# Nanobody mutants against a Sphingomonas response regulator

The target was a response regulator transcription factor from an unclassified Sphingomonas.

Target sequence: MAEFPERTVILIVEDEPFIRMAAVDLLAAEGRVILEAGNAEEALEVIAAEERIDLLFTDINMPGELDGLDLAGIAYRQQPDVKLIVTSGANKLADDEVPDHGLFISKPYSPHELTTLVAAKLGAPS

Starting nanobody, numbered sequentially along the chain: QVQLVESGGGLVQAEGSLRLSCLVSGDVSDSAIKGWYRQAPGKQREFVARIFGSGGTLYADSVRGRFTISKDNSKKTLYLQMGSLQPEDTAVYYCRLVDLQLYWGQGTQVTVSS

The two are predicted to dock like this:
């Protein structure tokens, strides 16, 4: 048995600070650690500094050489148990178009849509 | 150690077809995200097509219905079948791979004459 309560670590990646803060506020909950990044490269630094990330929630379109789909792929390659959710306002994706059985949510999303999807993904066995 | 080598570029008439190949050498996962980008003279490099480890694909709107991305994991090769080519498709085409990090090929020139 672990000596400490396990915490759920969620990384939110979004280049627009207001949108990112809104997502942080929606997903904050007891037993959760919310980490943030403004682009894919920054997100990879966060992932490298943490023992594990349980869920990655990332925008697809962000400045830099890597986009959110690239980030999701690298994150999965490094941590195969990570749960993946990607979001975009530009194009819709089927769930099988997200790396390694991740999920897609279109922008704009309601608070209910995001919180329901995150809860489902964190509760799924696999 | 990872290398991407494109081939199949060249000069083609409008409405013609070309098939680009990208040979991947080195240690990369079959789940790596593979894709094609292009850069026309005086423009920024732009996304063309992407294929995921699952086999799912994405295309830029400008090429949807005309180009097909595919892969053969046993040959470690990524393909781009380009049909109905137009002069505006003229560009250097780059193979791109994302596994643990981002890799680019050297590029192959495609020139479409009117």
């Amino acid at each position: 048995m672990a000596e400490f309560p396990e915490r759920t670590v969620i990384l939110i990646v979004e280049d627009e600070p207001f949108i990112r803060m809104a997502a942080v506020d929606l997903l904050a909950a007891e037993g959760r650690v919310i980490l943030e990044a403004g682009n894919a490269e920054e997100a990879l630094e966060v992932i490298a500094a943490e023992e594990r990330i349980d869920l990655l929630f990332t925008d697809i379109n962000m400045p830099g050489e890597l986009d959110g789909l690239d980030l999701a792929g690298i994150a999965y390659r490094q941590q195969p148990d990570v749960k993946l959710i990607v979001t975009s306002g530009a194009n819709k994706l089927a769930d099988d178009e997200v790396p390694d059985h991740g999920l897609f949510i279109s922008k704009p999303y309601s608070p209910h849509e995001l919180t329901t999807l995150v809860a489902a993904k964190l509760g799924a066995p696999s | 150690q990872v290398q991407l080598v494109e081939s199949g570029g060249g000069l083609v008439q409008a409405e013609g077809s070309l098939r680009l190949s990208c040979l991947v050498s080195g240690d990369v996962s079959d789940s790596a995200i593979k894709g094609w980008y292009r850069q026309a003279p005086g423009k920024q490099r732009e996304f063309v097509a992407r294929i995921f480890g699952s086999g799912g694909t994405l295309y830029a709107d400008s090429v949807r219905g005309r180009f097909t991305i595919s892969k053969d994991n046993s040959k470690k090769t990524l393909y781009l079948q380009m049909g109905s080519l137009q002069p505006e498709d003229t560009a250097v085409y780059y193979c791109r791979l994302v596994d643990l990090q981002l890799y680019w090929g050297q590029g192959t020139q495609v020139t479409v004459s009117s």

All structures and binding outcomes described here were predicted by computation rather than measured.

## 1. L100S

Compared with the starting design, L100S was computed to be negative for binding. Leu100, in the binder's CDR3, had packed against target Arg77, which serine only grazed. Binder Ser29 and Asp99 also lost their packing on that arginine. The leucine probably covered the hydrocarbon stem of Arg77 and held it in place for its other partners, so the starting sequence remained the working design.

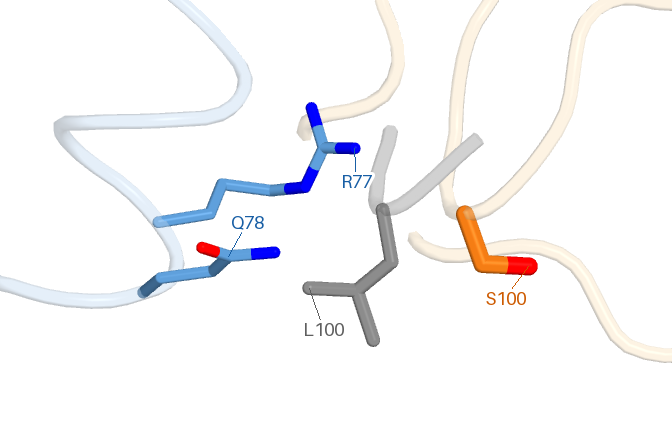
L100S beside target Arg77 and Gln78, with the old side chain in gray, the new one in orange and target residues in blue. Throughout, dashed lines are the polar contacts of just the one model drawn; the text counts only contacts that most of the models share.

## 2. R50P+L58I

Grafting R50P+L58I onto the working design greatly loosened its predicted grip on the target. In CDR2, Arg50 had formed a salt bridge with target Asp67 and lain against target Leu69, while binder Leu58 rested on target Leu93. The mutant could not be placed reliably. Proline removed the positive charge and may have distorted the strand, but its effect could not be separated from that of Ile58.

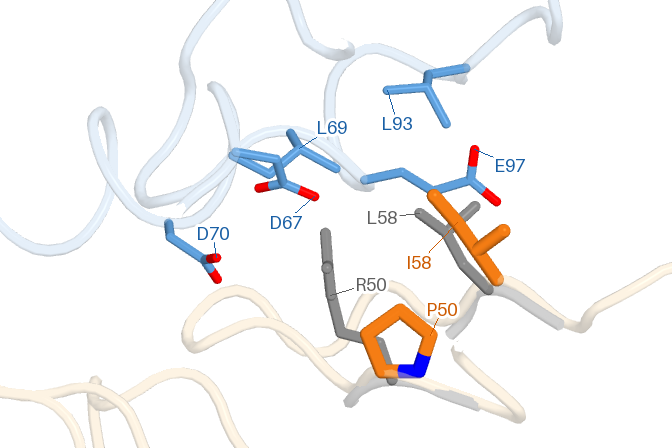
R50P+L58I laid onto the earlier design's pose, with target Asp67, Leu69, Asp70, Leu93 and Glu97.

## 3. S29N+R50H

For S29N+R50H, modelled binding showed a large loss relative to the working design. Binder Ser29, in CDR1, had sat against target Arg77, and binder Arg50 had paired with target Asp67. No dependable pose emerged for the mutant. Histidine is shorter than arginine and mostly neutral, making it a poor substitute in a salt bridge, although Asn29 may have contributed too.

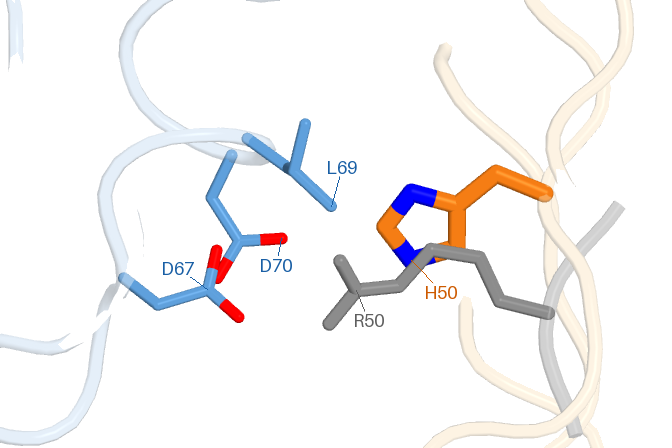
R50H with target Asp67, Leu69 and Asp70.

## 4. F52L

Under F52L, the predicted interaction with the target was essentially unaffected. Phe52 in CDR2 had packed against target Leu69, Glu97 and Pro99, whereas leucine only brushed Glu97 and Val98. Binder Asp99 also stopped packing against target Arg77. These thinner contacts did not explain the unchanged outcome, and the working design kept Phe52.

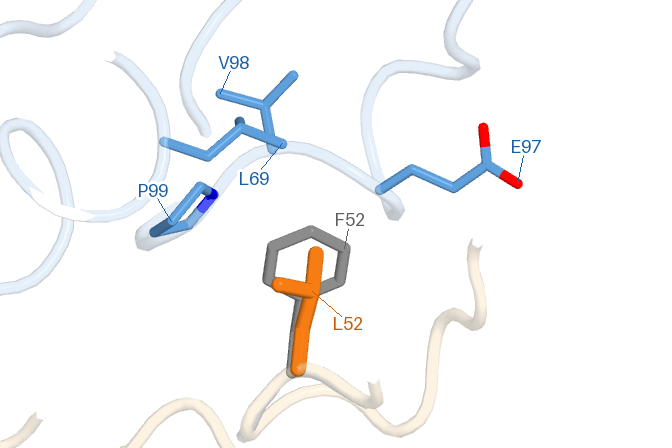
F52L with target Leu69, Glu97, Val98 and Pro99.

## 5. I33W

Against the working design, I33W came out negative for computed binding. Ile33 in CDR1 had only skimmed target Leu69, Asp70 and Gly73. Tryptophan reached target Ala72, Gly73, Tyr76, Leu84 and Pro99 and hydrogen-bonded to target Asp100.

Elsewhere, binder Val98 shifted its packing from target Asp70 to Gly73, binder Phe52 came off target Leu69, and binder Arg96 lost its hydrogen bond to the backbone of target Glu65. The bulky ring apparently made its own contacts at the expense of more useful ones.

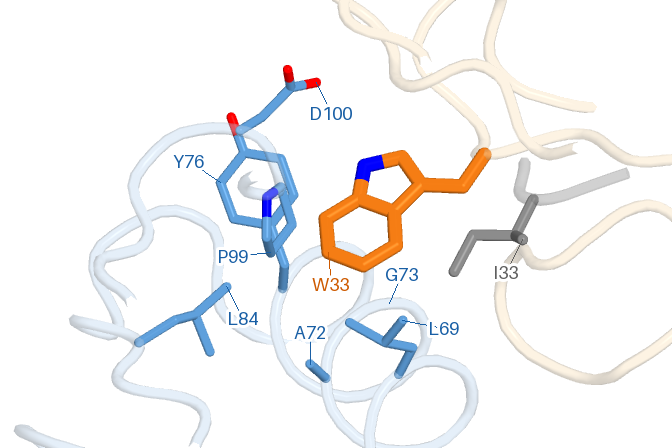
I33W with target Leu69, Ala72, Gly73, Tyr76, Leu84, Pro99 and Asp100.

## 6. R50G+L58V

Adding R50G+L58V to the working design sharply weakened its predicted hold. Glycine removed the side chain that had reached target Asp67 and Leu69, and valine shortened the one that had met target Leu93. No credible complex was obtained. Loss of the salt bridge was a plausible cause, though either mutation could have done damage.

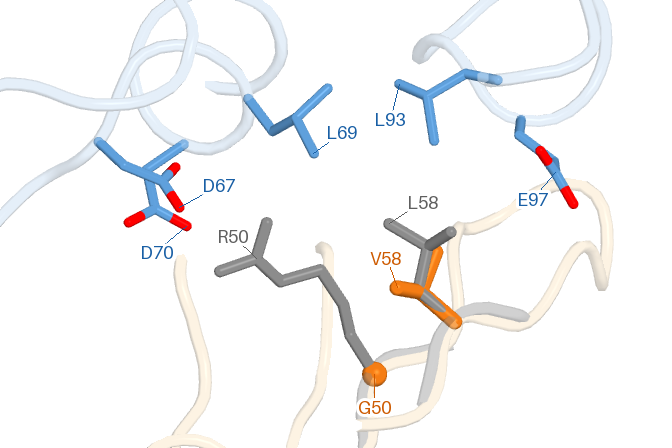
R50G+L58V laid onto the earlier design's pose, with target Asp67, Leu69, Asp70, Leu93 and Glu97.

## 7. T57H+L58M

For T57H+L58M, modelled binding showed a gain over the working design. Binder Leu58 had leaned on target Leu93, whereas Met58 settled against target Leu69 and Glu97. Its CDR2 neighbour stayed peripheral: Thr57 had lightly touched target Glu97, and His57 grazed both Asp96 and Glu97.

The flexible, unbranched methionine may have fitted this surface better, but neither mutation was tested alone. Both were carried into the new working design.

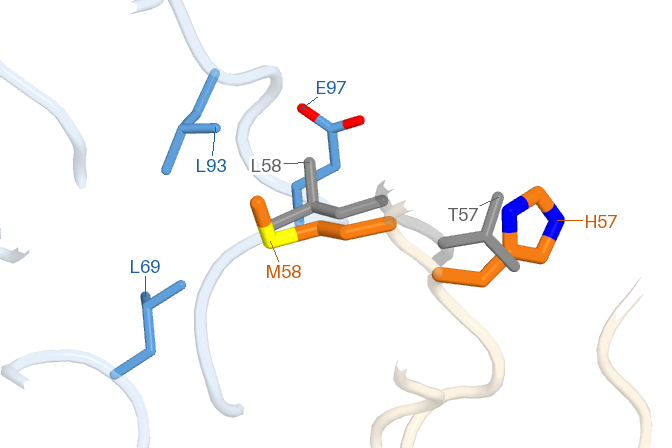
T57H+L58M with target Leu69, Leu93 and Glu97.

## 8. M58K+L102F

Under M58K+L102F, interaction with the target was predicted to be strongly disfavoured. Binder Met58 had covered target Leu69 and Glu97, and Leu102 in CDR3 had lain against target Glu65 and Leu66. The mutant's placement was too uncertain to assign contacts. A charge beside target Leu69, an oversized ring beside target Leu66, or both could have been responsible.

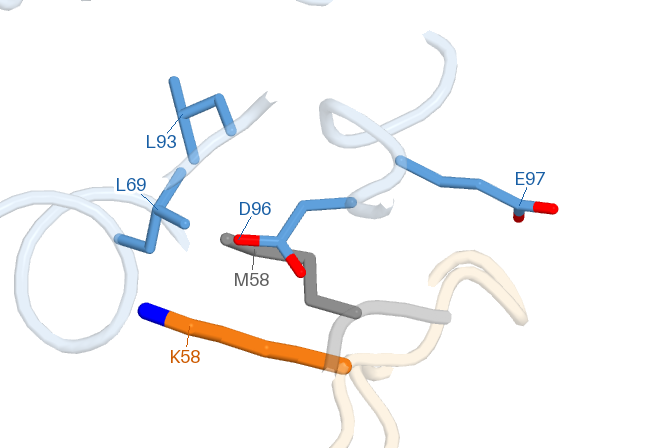
M58K with target Leu69, Leu93, Asp96 and Glu97.

## 9. H57T+M58A

H57T+M58A was computed to be strongly negative for binding compared with the working design. The restored Thr57 made only glancing contact with target Glu97, and Ala58 had no stable contact in place of methionine's packing on target Leu69 and Glu97. Since the starting design had tolerated Thr57, the short side chain at binder position 58 was the likelier cause.

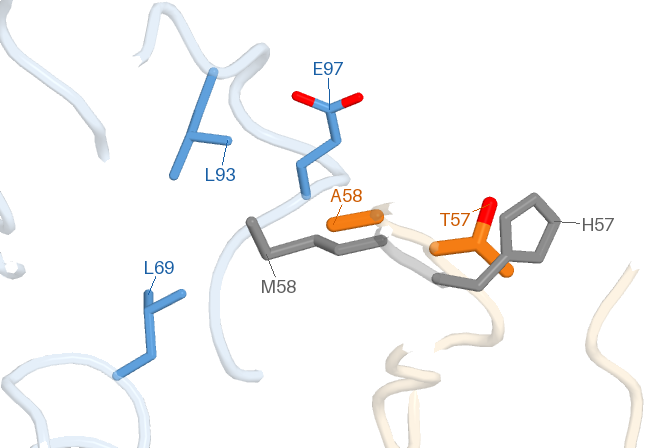
H57T+M58A with target Leu69, Leu93 and Glu97.

## 10. M58Q+L100Y

Grafting M58Q+L100Y onto the working design greatly loosened its modelled grip. Gln58 scarcely reached target Leu69 and Glu97, and Tyr100 lay against target Gln78 instead of Arg77. Binder Ile33 gained packing on target Asp70 and Gly73, but binder Val98 and Leu102 lost theirs on target Asp70 and Leu66, respectively.

Glutamine is close to methionine in length, so its polarity may have mattered, as may the rearranged CDR3 contacts.

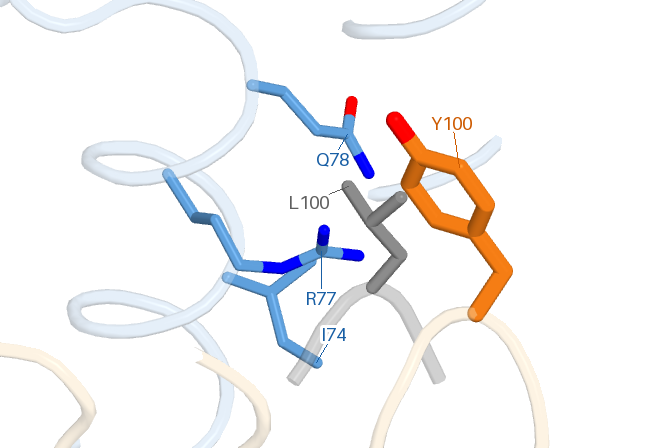
L100Y with target Ile74, Arg77 and Gln78.

## 11. S29Y

For S29Y, the result was a large loss of predicted binding relative to the working design. Binder Ser29 had fitted against target Arg77, while tyrosine found no consistent contact with the target. There may have been too little room for a ring beside the arginine, which was also contacted by binder Asp99 and Leu100.

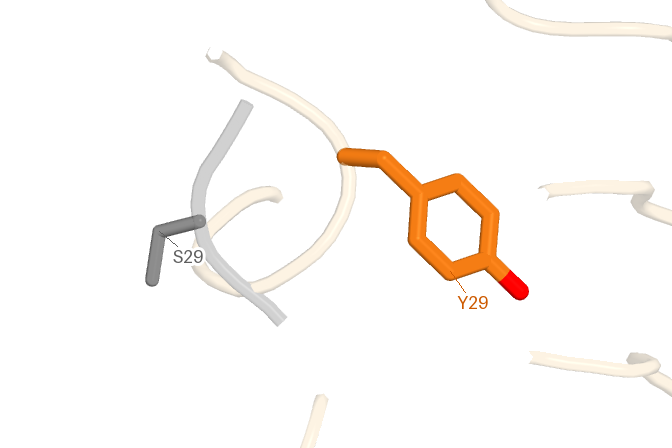
S29Y with the old binder laid onto the new pose and no target residue near enough to be drawn.

## 12. F52Y

Under F52Y, the predicted interaction with the target was favoured. In the working design, Phe52 had rested on target Glu97 and Pro99. Tyrosine kept both contacts, added packing on target Val98 and hydrogen-bonded to the backbone of Glu97.

Because the two side chains differ only by a hydroxyl, the gain probably came from adding a polar anchor while preserving the ring's fit. Tyr52 joined His57 and Met58 in the working design.

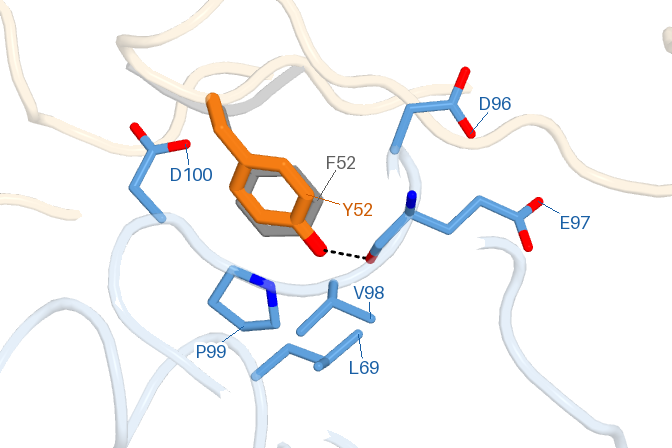
F52Y with target Leu69, Asp96, Glu97, Val98, Pro99 and Asp100.

## 13. R50N+L100Q

Compared with the working design, R50N+L100Q was strongly negative for computed binding. Binder Arg50 had by then bridged both target Asp67 and Asp70 while lying against Leu69, and binder Leu100 still covered target Arg77. The mutant gave no trustworthy pose. Neutral asparagine could not supply those salt bridges, and glutamine probably offered a poorer packing surface than leucine.

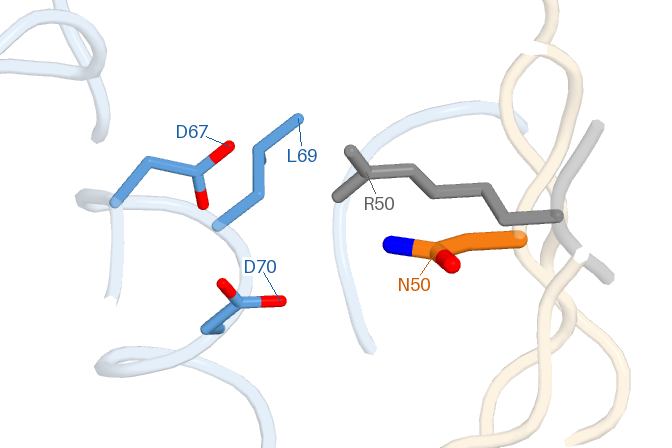
R50N with target Asp67, Leu69 and Asp70.

## 14. L102R

Introducing L102R into the working design severely weakened its expected hold on the target. Binder Leu102 had packed against target Glu65 and Leu66, and with arginine there no reliable binding arrangement was found. Despite the nearby glutamate, this spot seemed to reward nonpolar packing more than an opposite charge.

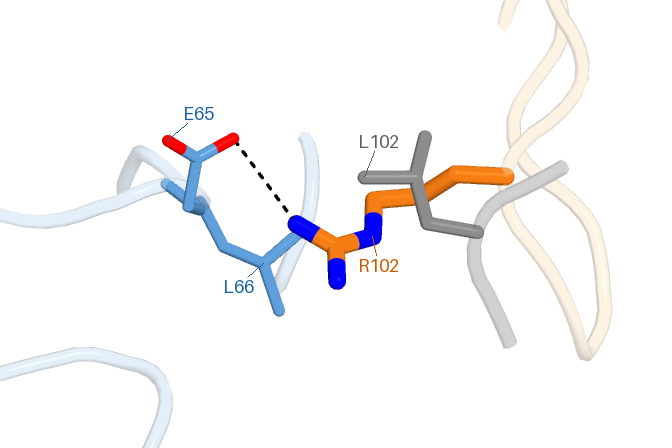
L102R with target Glu65 and Leu66.

## 15. Y52W+L100E

For Y52W+L100E, modelled binding fell far below that of the working design. Trp52 contacted target Leu69, Glu97 and Pro99 but lacked tyrosine's hydrogen bond, and the backbones of binder Gly53 and Ser54 lost their hydrogen bonds to target Asp100. Binder Glu100 only brushed target Arg77 and Gln78, and binder Ser29 came off Arg77.

A new hydrogen bond from binder Ser31 to target Arg77 and packing of binder Ile33 on target Gly73 did not compensate. The larger ring may have displaced CDR2 while glutamate gave up leucine's packing, but their shares of the loss were unresolved.

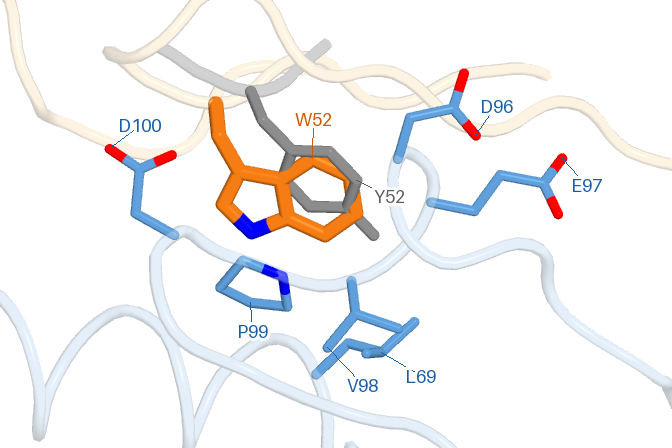
Y52W with target Leu69, Asp96, Glu97, Val98, Pro99 and Asp100.

## 16. L102I

Under L102I, interaction with the target was predicted to be disfavoured. Isoleucine kept the contact with target Leu66 but lost the one with Glu65. As it matches leucine in size and branches nearer the backbone, shape appeared to matter as well as hydrophobicity. The working design kept Leu102.

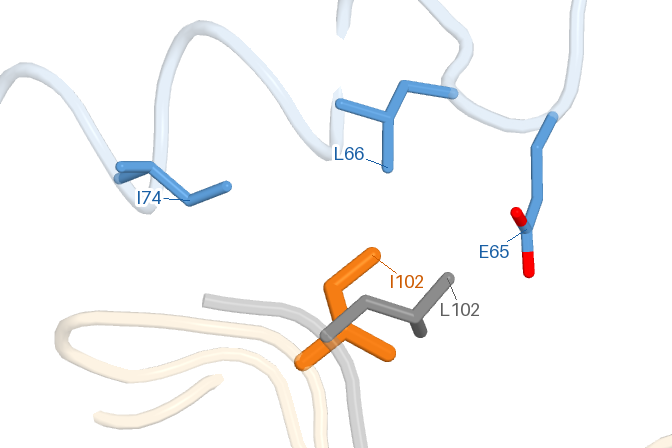
L102I with target Glu65, Leu66 and Ile74.

## Final design

The best design was T57H+L58M+F52Y, which was predicted to bind far better than the starting nanobody and had a confidently modelled interface.

Final sequence: QVQLVESGGGLVQAEGSLRLSCLVSGDVSDSAIKGWYRQAPGKQREFVARIYGSGGHMYADSVRGRFTISKDNSKKTLYLQMGSLQPEDTAVYYCRLVDLQLYWGQGTQVTVSS

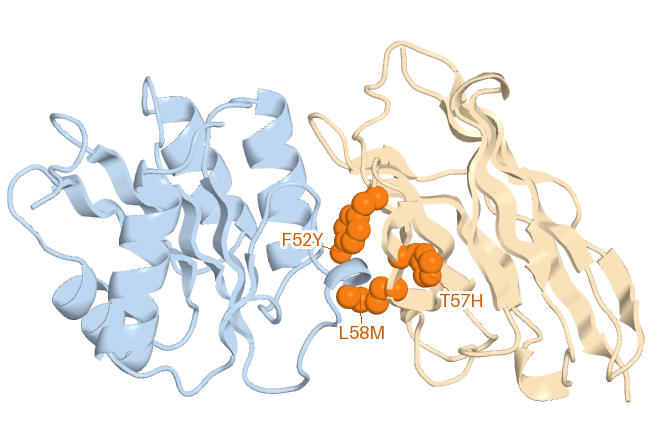
The whole final complex, with the target in pale blue, the binder in pale orange and the side chains that differ from the start as orange spheres.

## What the predictions favoured

In CDR2, the predictions favoured a long, positive Arg50 facing target Asp67 and Asp70, a hydrogen-bonding ring at Tyr52 against target Glu97 to Pro99, and a flexible, nonpolar Met58 on target Leu69 and Glu97. Polar contacts surrounded them in the final model. Binder Gly53 and Ser54 hydrogen-bonded to target Asp100, binder His57 bonded backbone to backbone with target Asp96, and framework Arg64 formed a salt bridge with target Glu97.

In CDR3, the preferred side chains were leucines at positions 100 and 102, the first on target Arg77 and the second on target Glu65 and Leu66. The binder's small Ser29 and salt-bridging Asp99 also met Arg77. Binder Arg96 bonded to target Glu65 and Asp70, and binder Val98 rested on target Asp70 and Ile74, although these two, like Asp99, were never mutated.

The predictions argued against bulky rings at binder positions 29 and 33, serine at 100, and arginine or even isoleucine at 102. They also disfavoured replacing Arg50 or putting a tiny, polar or charged side chain at 58, though that evidence came only from double mutants. Overall, they favoured modest CDR2 changes that left the salt bridges and the CDR3 packing intact.